Engineer: The target is a bacterial eCIS core domain-containing protein, possibly just one domain of it.

Target sequence: MNGVRIIERSWLARVARRNLRVKRVAMVLGGTIHLSGATREEFLQSDAWVAHELAHLEQFRRYGIVRFVMLYLLESARHGYHHNRFEVAARQAERVASSAKER

Starting nanobody sequence: EVQLLESGGGEVQPGGSLRLSCAASGFTVSTNYMHWYRQAPGKQREWVSTIFAGGYTNYASSVKGRFTISRDNAKNTLYLQMSSLRAEDTAVYYCAKYEDDEYDENSFPYWGQGTLVTVKP

Folding the sequences together gives this model.
Amino acid sequence: MNGVRIIERSWLARVARRNLRVKRVAMVLGGTIHLSGATREEFLQSDAWVAHELAHLEQFRRYGIVRFVMLYLLESARHGYHHNRFEVAARQAERVASSAKER
Amino acid sequence: EVQLLESGGGEVQPGGSLRLSCAASGFTVSTNYMHWYRQAPGKQREWVSTIFAGGYTNYASSVKGRFTISRDNAKNTLYLQMSSLRAEDTAVYYCAKYEDDEYDENSFPYWGQGTLVTVKP
Repeated sequence: MNGVRIIERSWLARVARRNLRVKRVAMVLGGTIHLSGATREEFLQSDAWVAHELAHLEQFRRYGIVRFVMLYLLESARHGYHHNRFEVAARQAERVASSAKER
Repeated sequence: EVQLLESGGGEVQPGGSLRLSCAASGFTVSTNYMHWYRQAPGKQREWVSTIFAGGYTNYASSVKGRFTISRDNAKNTLYLQMSSLRAEDTAVYYCAKYEDDEYDENSFPYWGQGTLVTVKP
């Protein structure tokens, strides 16, 4: 996780957590992972969860903040959260970080 | 044609170090997600580390702090620096790349032939 900024109890993540009605959330904006409902330690213990958020960090780096946010919102509007192509790619990163269950 | 060729394996004492290399051809290492996996005798292949195209790195809990993934873009080569090696690190190590790193849940992996690392007393 070198060079990755993680903010615990982020107000930005808290808004997302409330709107999604979930116990814990991680969300990426730019080069920072924002947590609400989970500590840095709890987040870092899950290889799959970390891989998911690193995929979003990569997406921000690739497209830049403004362009990625615009693309993400358009994708969510067209296909919903679950089928948003950026979320699909993040779940692929989760599968890579999971051991033993190859196709 | 995508090709991956691992090297650098061998026998080492506990606590020792090795650096594995993966020479890649048919694609550019620096614009792809690159991975290391390992398979110990009688066990399923398991993920070890990933370096993302943008340079972020991630590690399996069992190797954090001991292994470092890196790349040399001029040589189109992926590396795994292993230190503080233990008997349980004995395995055939593979580098891997998926056909598509983004937006394709069914992407097929490309594997190298593997390089054997043996940690002996």

Analyst: Every structure and effect here comes from a model that predicts and rates the interface, not from measurement.

Engineer: Numbering each chain sequentially, what does Y56E in the binder's CDR2 do?

Analyst: Predicted affinity decreases. The tyrosine lies against target V4, L54, L57 and E58, while the glutamate design cannot be placed reliably. A carboxylate probably suits neither those hydrophobic residues nor the acidic E58.

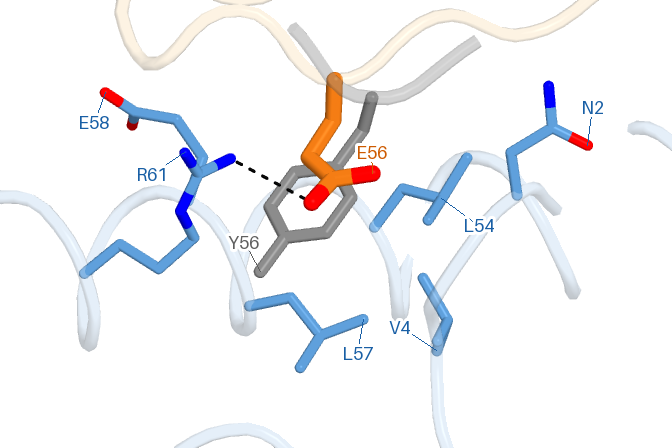
Binder Y56E, with the old side chain gray, the new one orange, and target residues including V4, L54, L57 and E58 blue. The close-ups each come from a single predicted structure, whose polar contacts are dashed; the text follows the consensus of the predictions, so the two can differ.

Engineer: And Y56D at the same position?

Analyst: It is also expected to reduce affinity, and its pose is uncertain. Aspartate brings the same charge with less nonpolar surface, so the same explanation likely applies. Y56 stays.

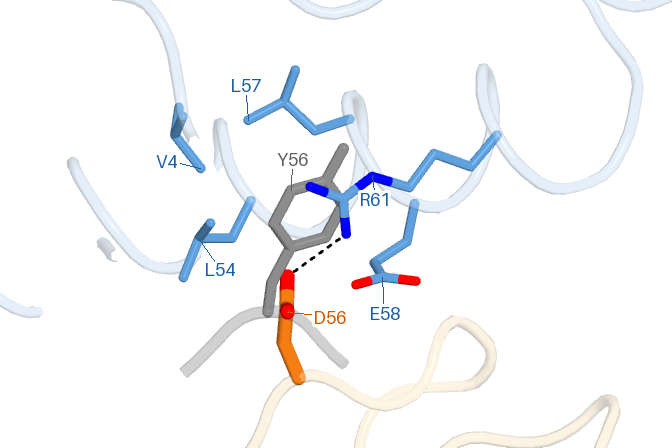
Binder Y56D beside target V4, L54, L57, E58 and R61.

Engineer: How does A53S in CDR2 fare?

Analyst: The calculation disfavors it. Alanine only grazes target E58, and the serine design has no dependable pose, so the contacts leave this unexplained.

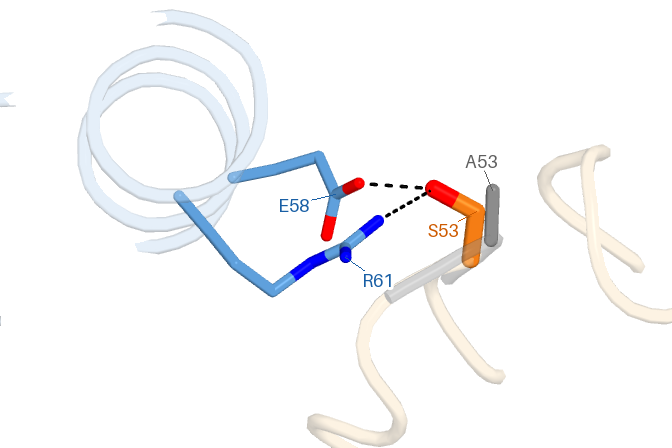
Binder A53S near target E58 and R61.

Engineer: What about N58H, further along CDR2?

Analyst: Predicted affinity increases. Asparagine rests against target L54 alone. Histidine keeps that contact, reaches target D47, V50 and A51, and hydrogen bonds to the D47 backbone. Its ring seems to fill the site while supplying a well-placed polar group. The gain comes despite binder R45 nearing the similarly charged target R103. This design becomes the parent, the baseline for subsequent mutations.

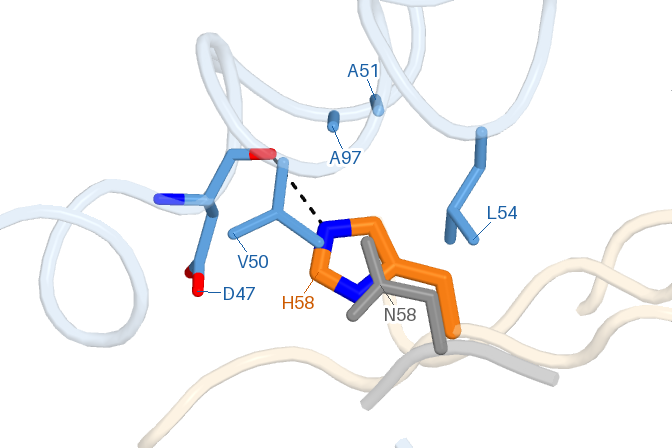
Binder N58H with target D47, V50, A51 and L54.

Engineer: What happens with H58M and its neighbor Y59R together?

Analyst: That design is much less likely to bind, by the model, and has no trustworthy pose. Methionine cannot make histidine's hydrogen bond to target D47, a residue binder Y59 only brushes. Losing that bond may matter, but the two effects cannot be separated.

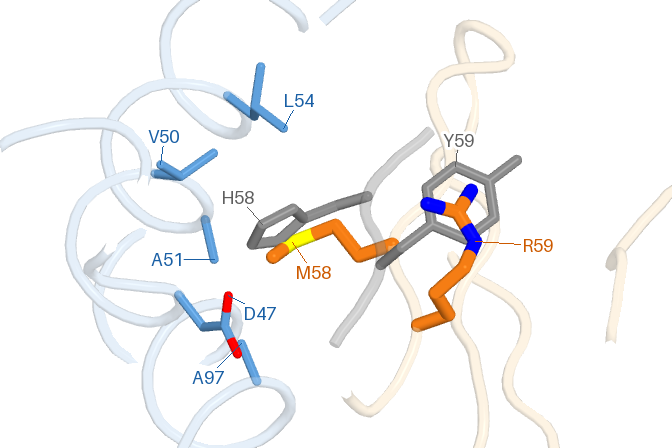
Binder H58M and Y59R near target D47, V50, A51 and L54.

Engineer: And F52H with G54K, both in CDR2?

Analyst: Predicted affinity decreases sharply. In the parent, F52 sits on target L54, A55 and E58, and the binder's G54 backbone hydrogen bonds to E58. The new design's placement is unclear. A more polar ring may suit that helical surface poorly, though either mutation could be responsible.

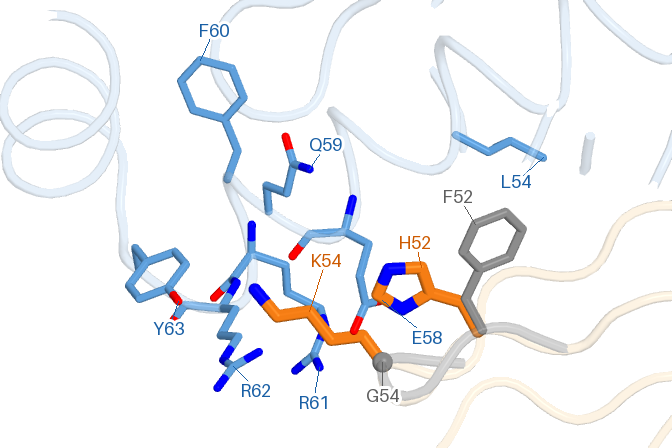
Binder F52H and G54K, laid onto the parent's pose, with target residues including L54, E58, R61 and R62.

Engineer: In CDR3, what do E102Y and D104G do together?

Analyst: They are expected to enhance affinity. Binder E102 forms a salt bridge with target R62; the tyrosine instead lies against target E58 and R62 and hydrogen bonds to E58 and R61. Binder position 104 stays at the fringe, near target V88, and binder R45 no longer sits close to target R103. A ring with a hydroxyl plausibly suits this patch of mixed charges, but this comparison cannot credit either mutation alone. Both enter the parent.

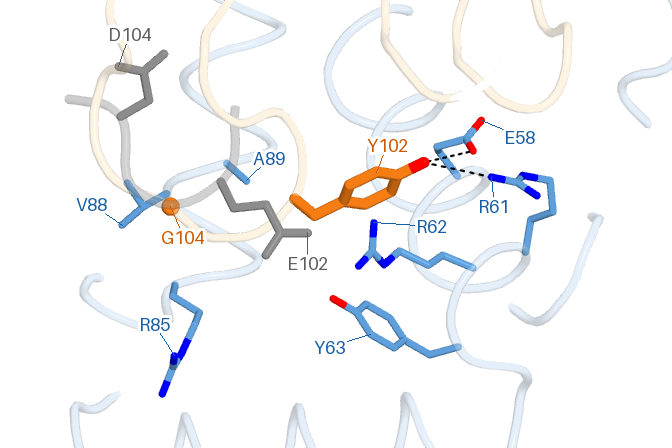
Binder E102Y and D104G with target residues including E58, R61, R62, V88 and A89.

Engineer: What is the effect of Y98Q in CDR3?

Analyst: It is computed to be strongly unfavorable. The tyrosine leans on target V96, and with glutamine the model finds no convincing arrangement. A flexible amide is probably a poor substitute for a ring against valine.

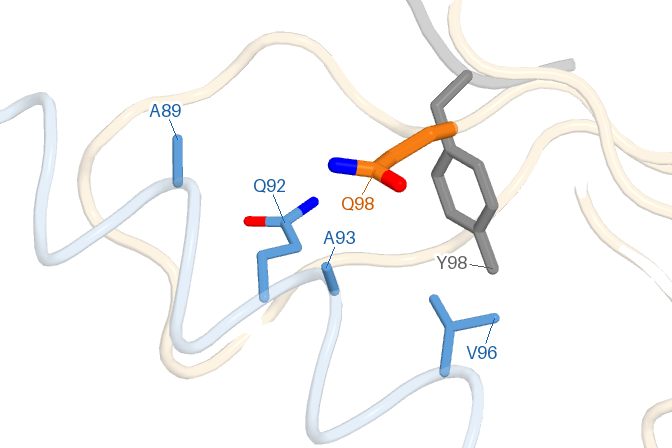
Binder Y98Q near target A89, Q92, A93 and V96.

Engineer: Suppose Y102E restores the glutamate while G104 stays?

Analyst: Predicted affinity decreases. Tyrosine's contacts with target E58, R61 and R62 vanish, and glutamate finds no consistent partner. Elsewhere, binder Y103 leaves target R85, and gains such as a hydrogen bond from binder Y33 to target E58 do not compensate. This isolates Y102 as a contributor in the parent.

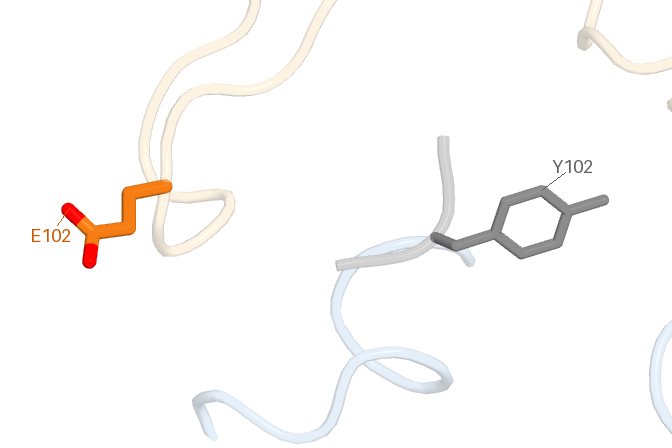
Binder Y102E, with the parent laid onto the new pose and no target residue near enough to draw.

Engineer: How about Y98W?

Analyst: The calculation strongly disfavors it. Tryptophan meets target V96 as tyrosine does, although binder Y102 loses its contact with target R62. The contacts hardly explain so large a drop. Taken with Y98Q, it suggests that tyrosine's particular shape or hydroxyl matters.

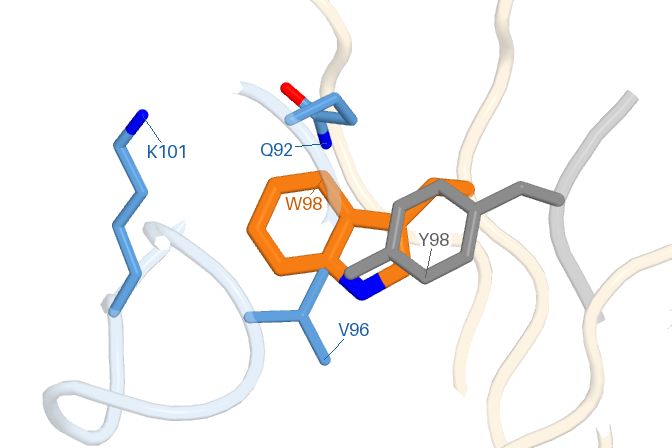
Binder Y98W with target Q92, V96 and K101.

Engineer: And Y102Q?

Analyst: This design is less likely to bind, by the model. Glutamine holds none of tyrosine's contacts steadily, and binder Y103 again leaves target R85, despite new contacts such as binder F52 with target A93. Since a neutral side chain also falls short, the missing ring is a likelier cause than charge alone.

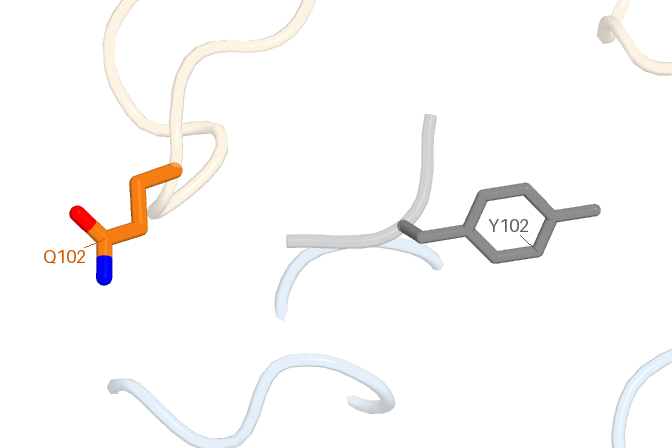
Binder Y102Q, with the parent superimposed on the new pose and no target residue within drawing range.

Engineer: Back in CDR2, what comes of G54Q with H58W?

Analyst: The pair is expected to reduce affinity greatly. In the parent these positions hydrogen bond to target E58 and D47, respectively; the new design cannot be positioned with confidence. Tryptophan may be too bulky for histidine's site, but its share of the loss is unknown.

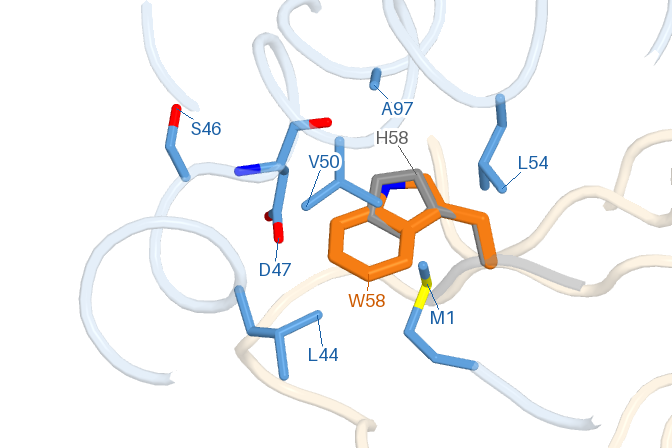
Binder H58W, laid onto the parent's pose, near target residues including D47, V50 and L54.

Engineer: What does H58Y do on its own?

Analyst: Predicted affinity falls steeply, and no reliable pose emerges. An aromatic ring alone seems insufficient. Histidine's compact size and ring nitrogens probably let it bond to the target's D47 backbone while fitting against V50, A51 and L54.

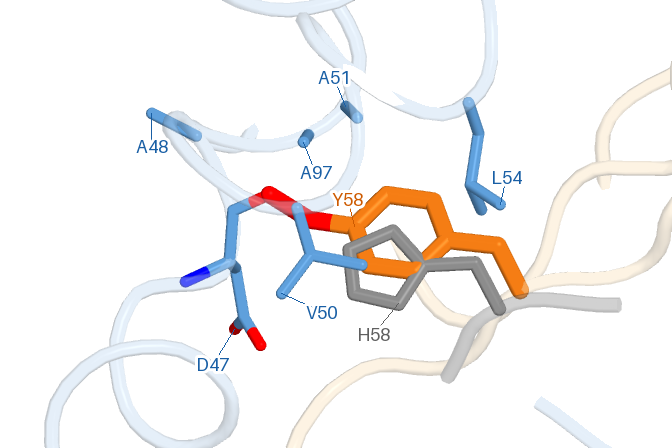
Binder H58Y beside target D47, V50, A51 and L54.

Engineer: What about Y103F in CDR3?

Analyst: It is computed to be unfavorable. Tyrosine contacts target Y63 and R85 and hydrogen bonds to Y63, whereas phenylalanine retains only R85. The hydroxyl is the sole difference, so it likely secures the ring against Y63.

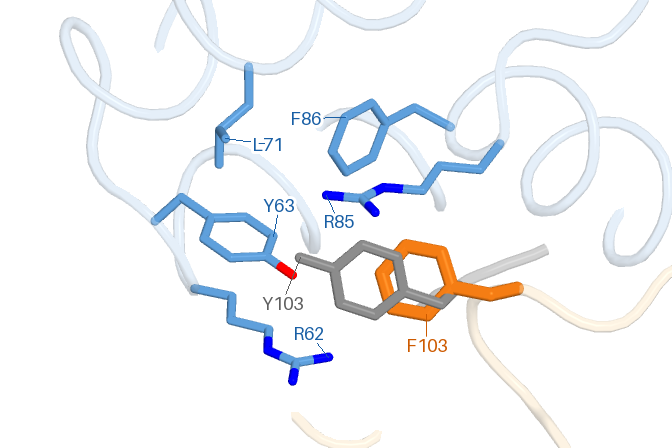
Binder Y103F with target residues including Y63 and R85.

Engineer: And A53V in CDR2?

Analyst: Predicted affinity decreases. Valine, like alanine, only skims target E58 and R61, while binder Y102 loses contact with target R62. With serine also disfavored, a larger side chain here may disturb the neighboring loops.

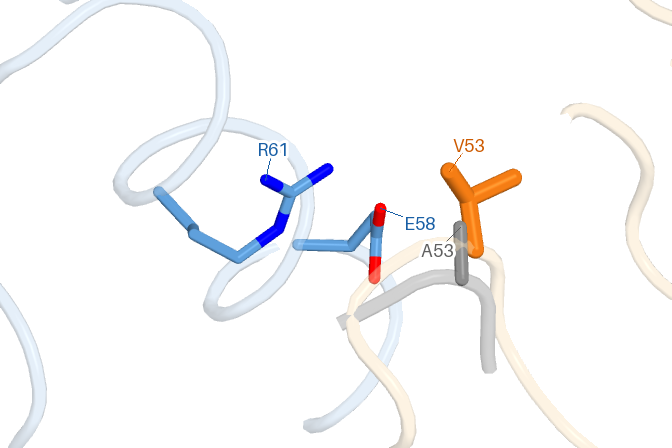
Binder A53V near target E58 and R61.

Engineer: How do F52L in CDR2 and Y103D in CDR3 fare together?

Analyst: By the model, that design is far less likely to bind, and its pose is unresolved. It removes one ring from target L54, A55 and E58 and another from target Y63 and R85. Either loss, or both, could account for the result.

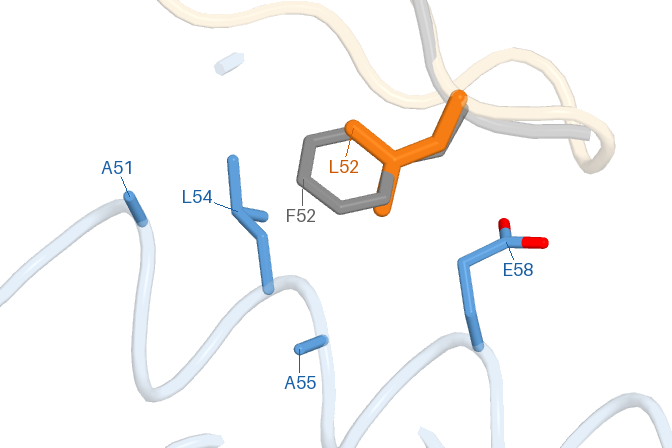
Binder F52L with target A51, L54, A55 and E58.

Engineer: What if H58N returns the asparagine to this parent?

Analyst: The reversal is strongly disfavored by the calculation. Asparagine touches only target L54, giving up D47, V50, A51 and the backbone hydrogen bond. That supports histidine's importance alongside the altered CDR3 too.

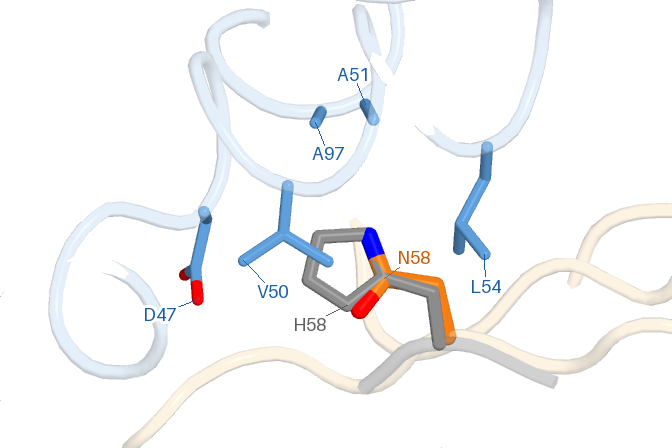
Binder H58N beside target D47, V50, A51 and L54.

Engineer: What does G54Y in CDR2 do?

Analyst: It is expected to enhance affinity. The backbone hydrogen bond to target E58 persists, and the new ring lies against target E58, R61 and R62, probably using the nonpolar stretches of those long side chains. Glycine is therefore not required here, although lysine and glutamine, seen only in pairs, cannot be judged individually. Y54 is kept.

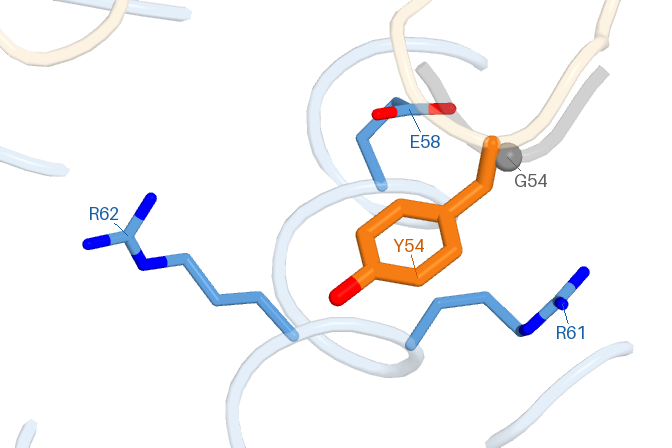
Binder G54Y with target E58, R61 and R62.

Engineer: Which design is best overall?

Analyst: The one carrying G54Y, N58H, E102Y and D104G. Its predicted affinity is far above the starting design's, and the model is moderately confident in its interface.

Final sequence: EVQLLESGGGEVQPGGSLRLSCAASGFTVSTNYMHWYRQAPGKQREWVSTIFAYGYTHYASSVKGRFTISRDNAKNTLYLQMSSLRAEDTAVYYCAKYEDDYYGENSFPYWGQGTLVTVKP

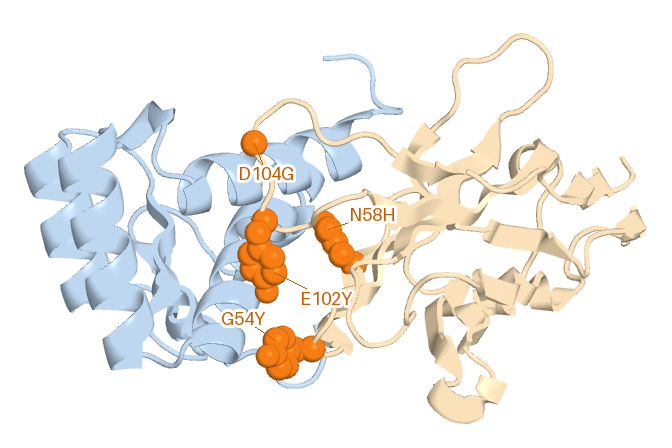
The whole final complex, with the target pale blue, the binder pale orange and the side chains that differ from the start as orange spheres.

Engineer: So what does this target want from a binder?

Analyst: The predictions favor rings laid along its helices. In CDR2, they favor Y56 on the hydrophobic patch of target V4, L54 and L57, a compact H58 bonding to the target's D47 backbone, and Y54 against target E58, R61 and R62. Binder F52 also covers target L54, though its contribution is never isolated.

In CDR3, they favor tyrosines: Y98 on target V96, Y102 on target R62, and Y103, although its earlier contacts with target Y63 and R85 are not evident in the final complex. Binder Y33, H35 and framework residues E46, W47 and S61 add contacts whose importance is untested.

The predictions argue against acids at binder position 56, serine or valine at 53, glutamine or tryptophan at 98, glutamate or glutamine at 102, removing the hydroxyl at 103, and exchanging histidine at 58 for asparagine or tyrosine.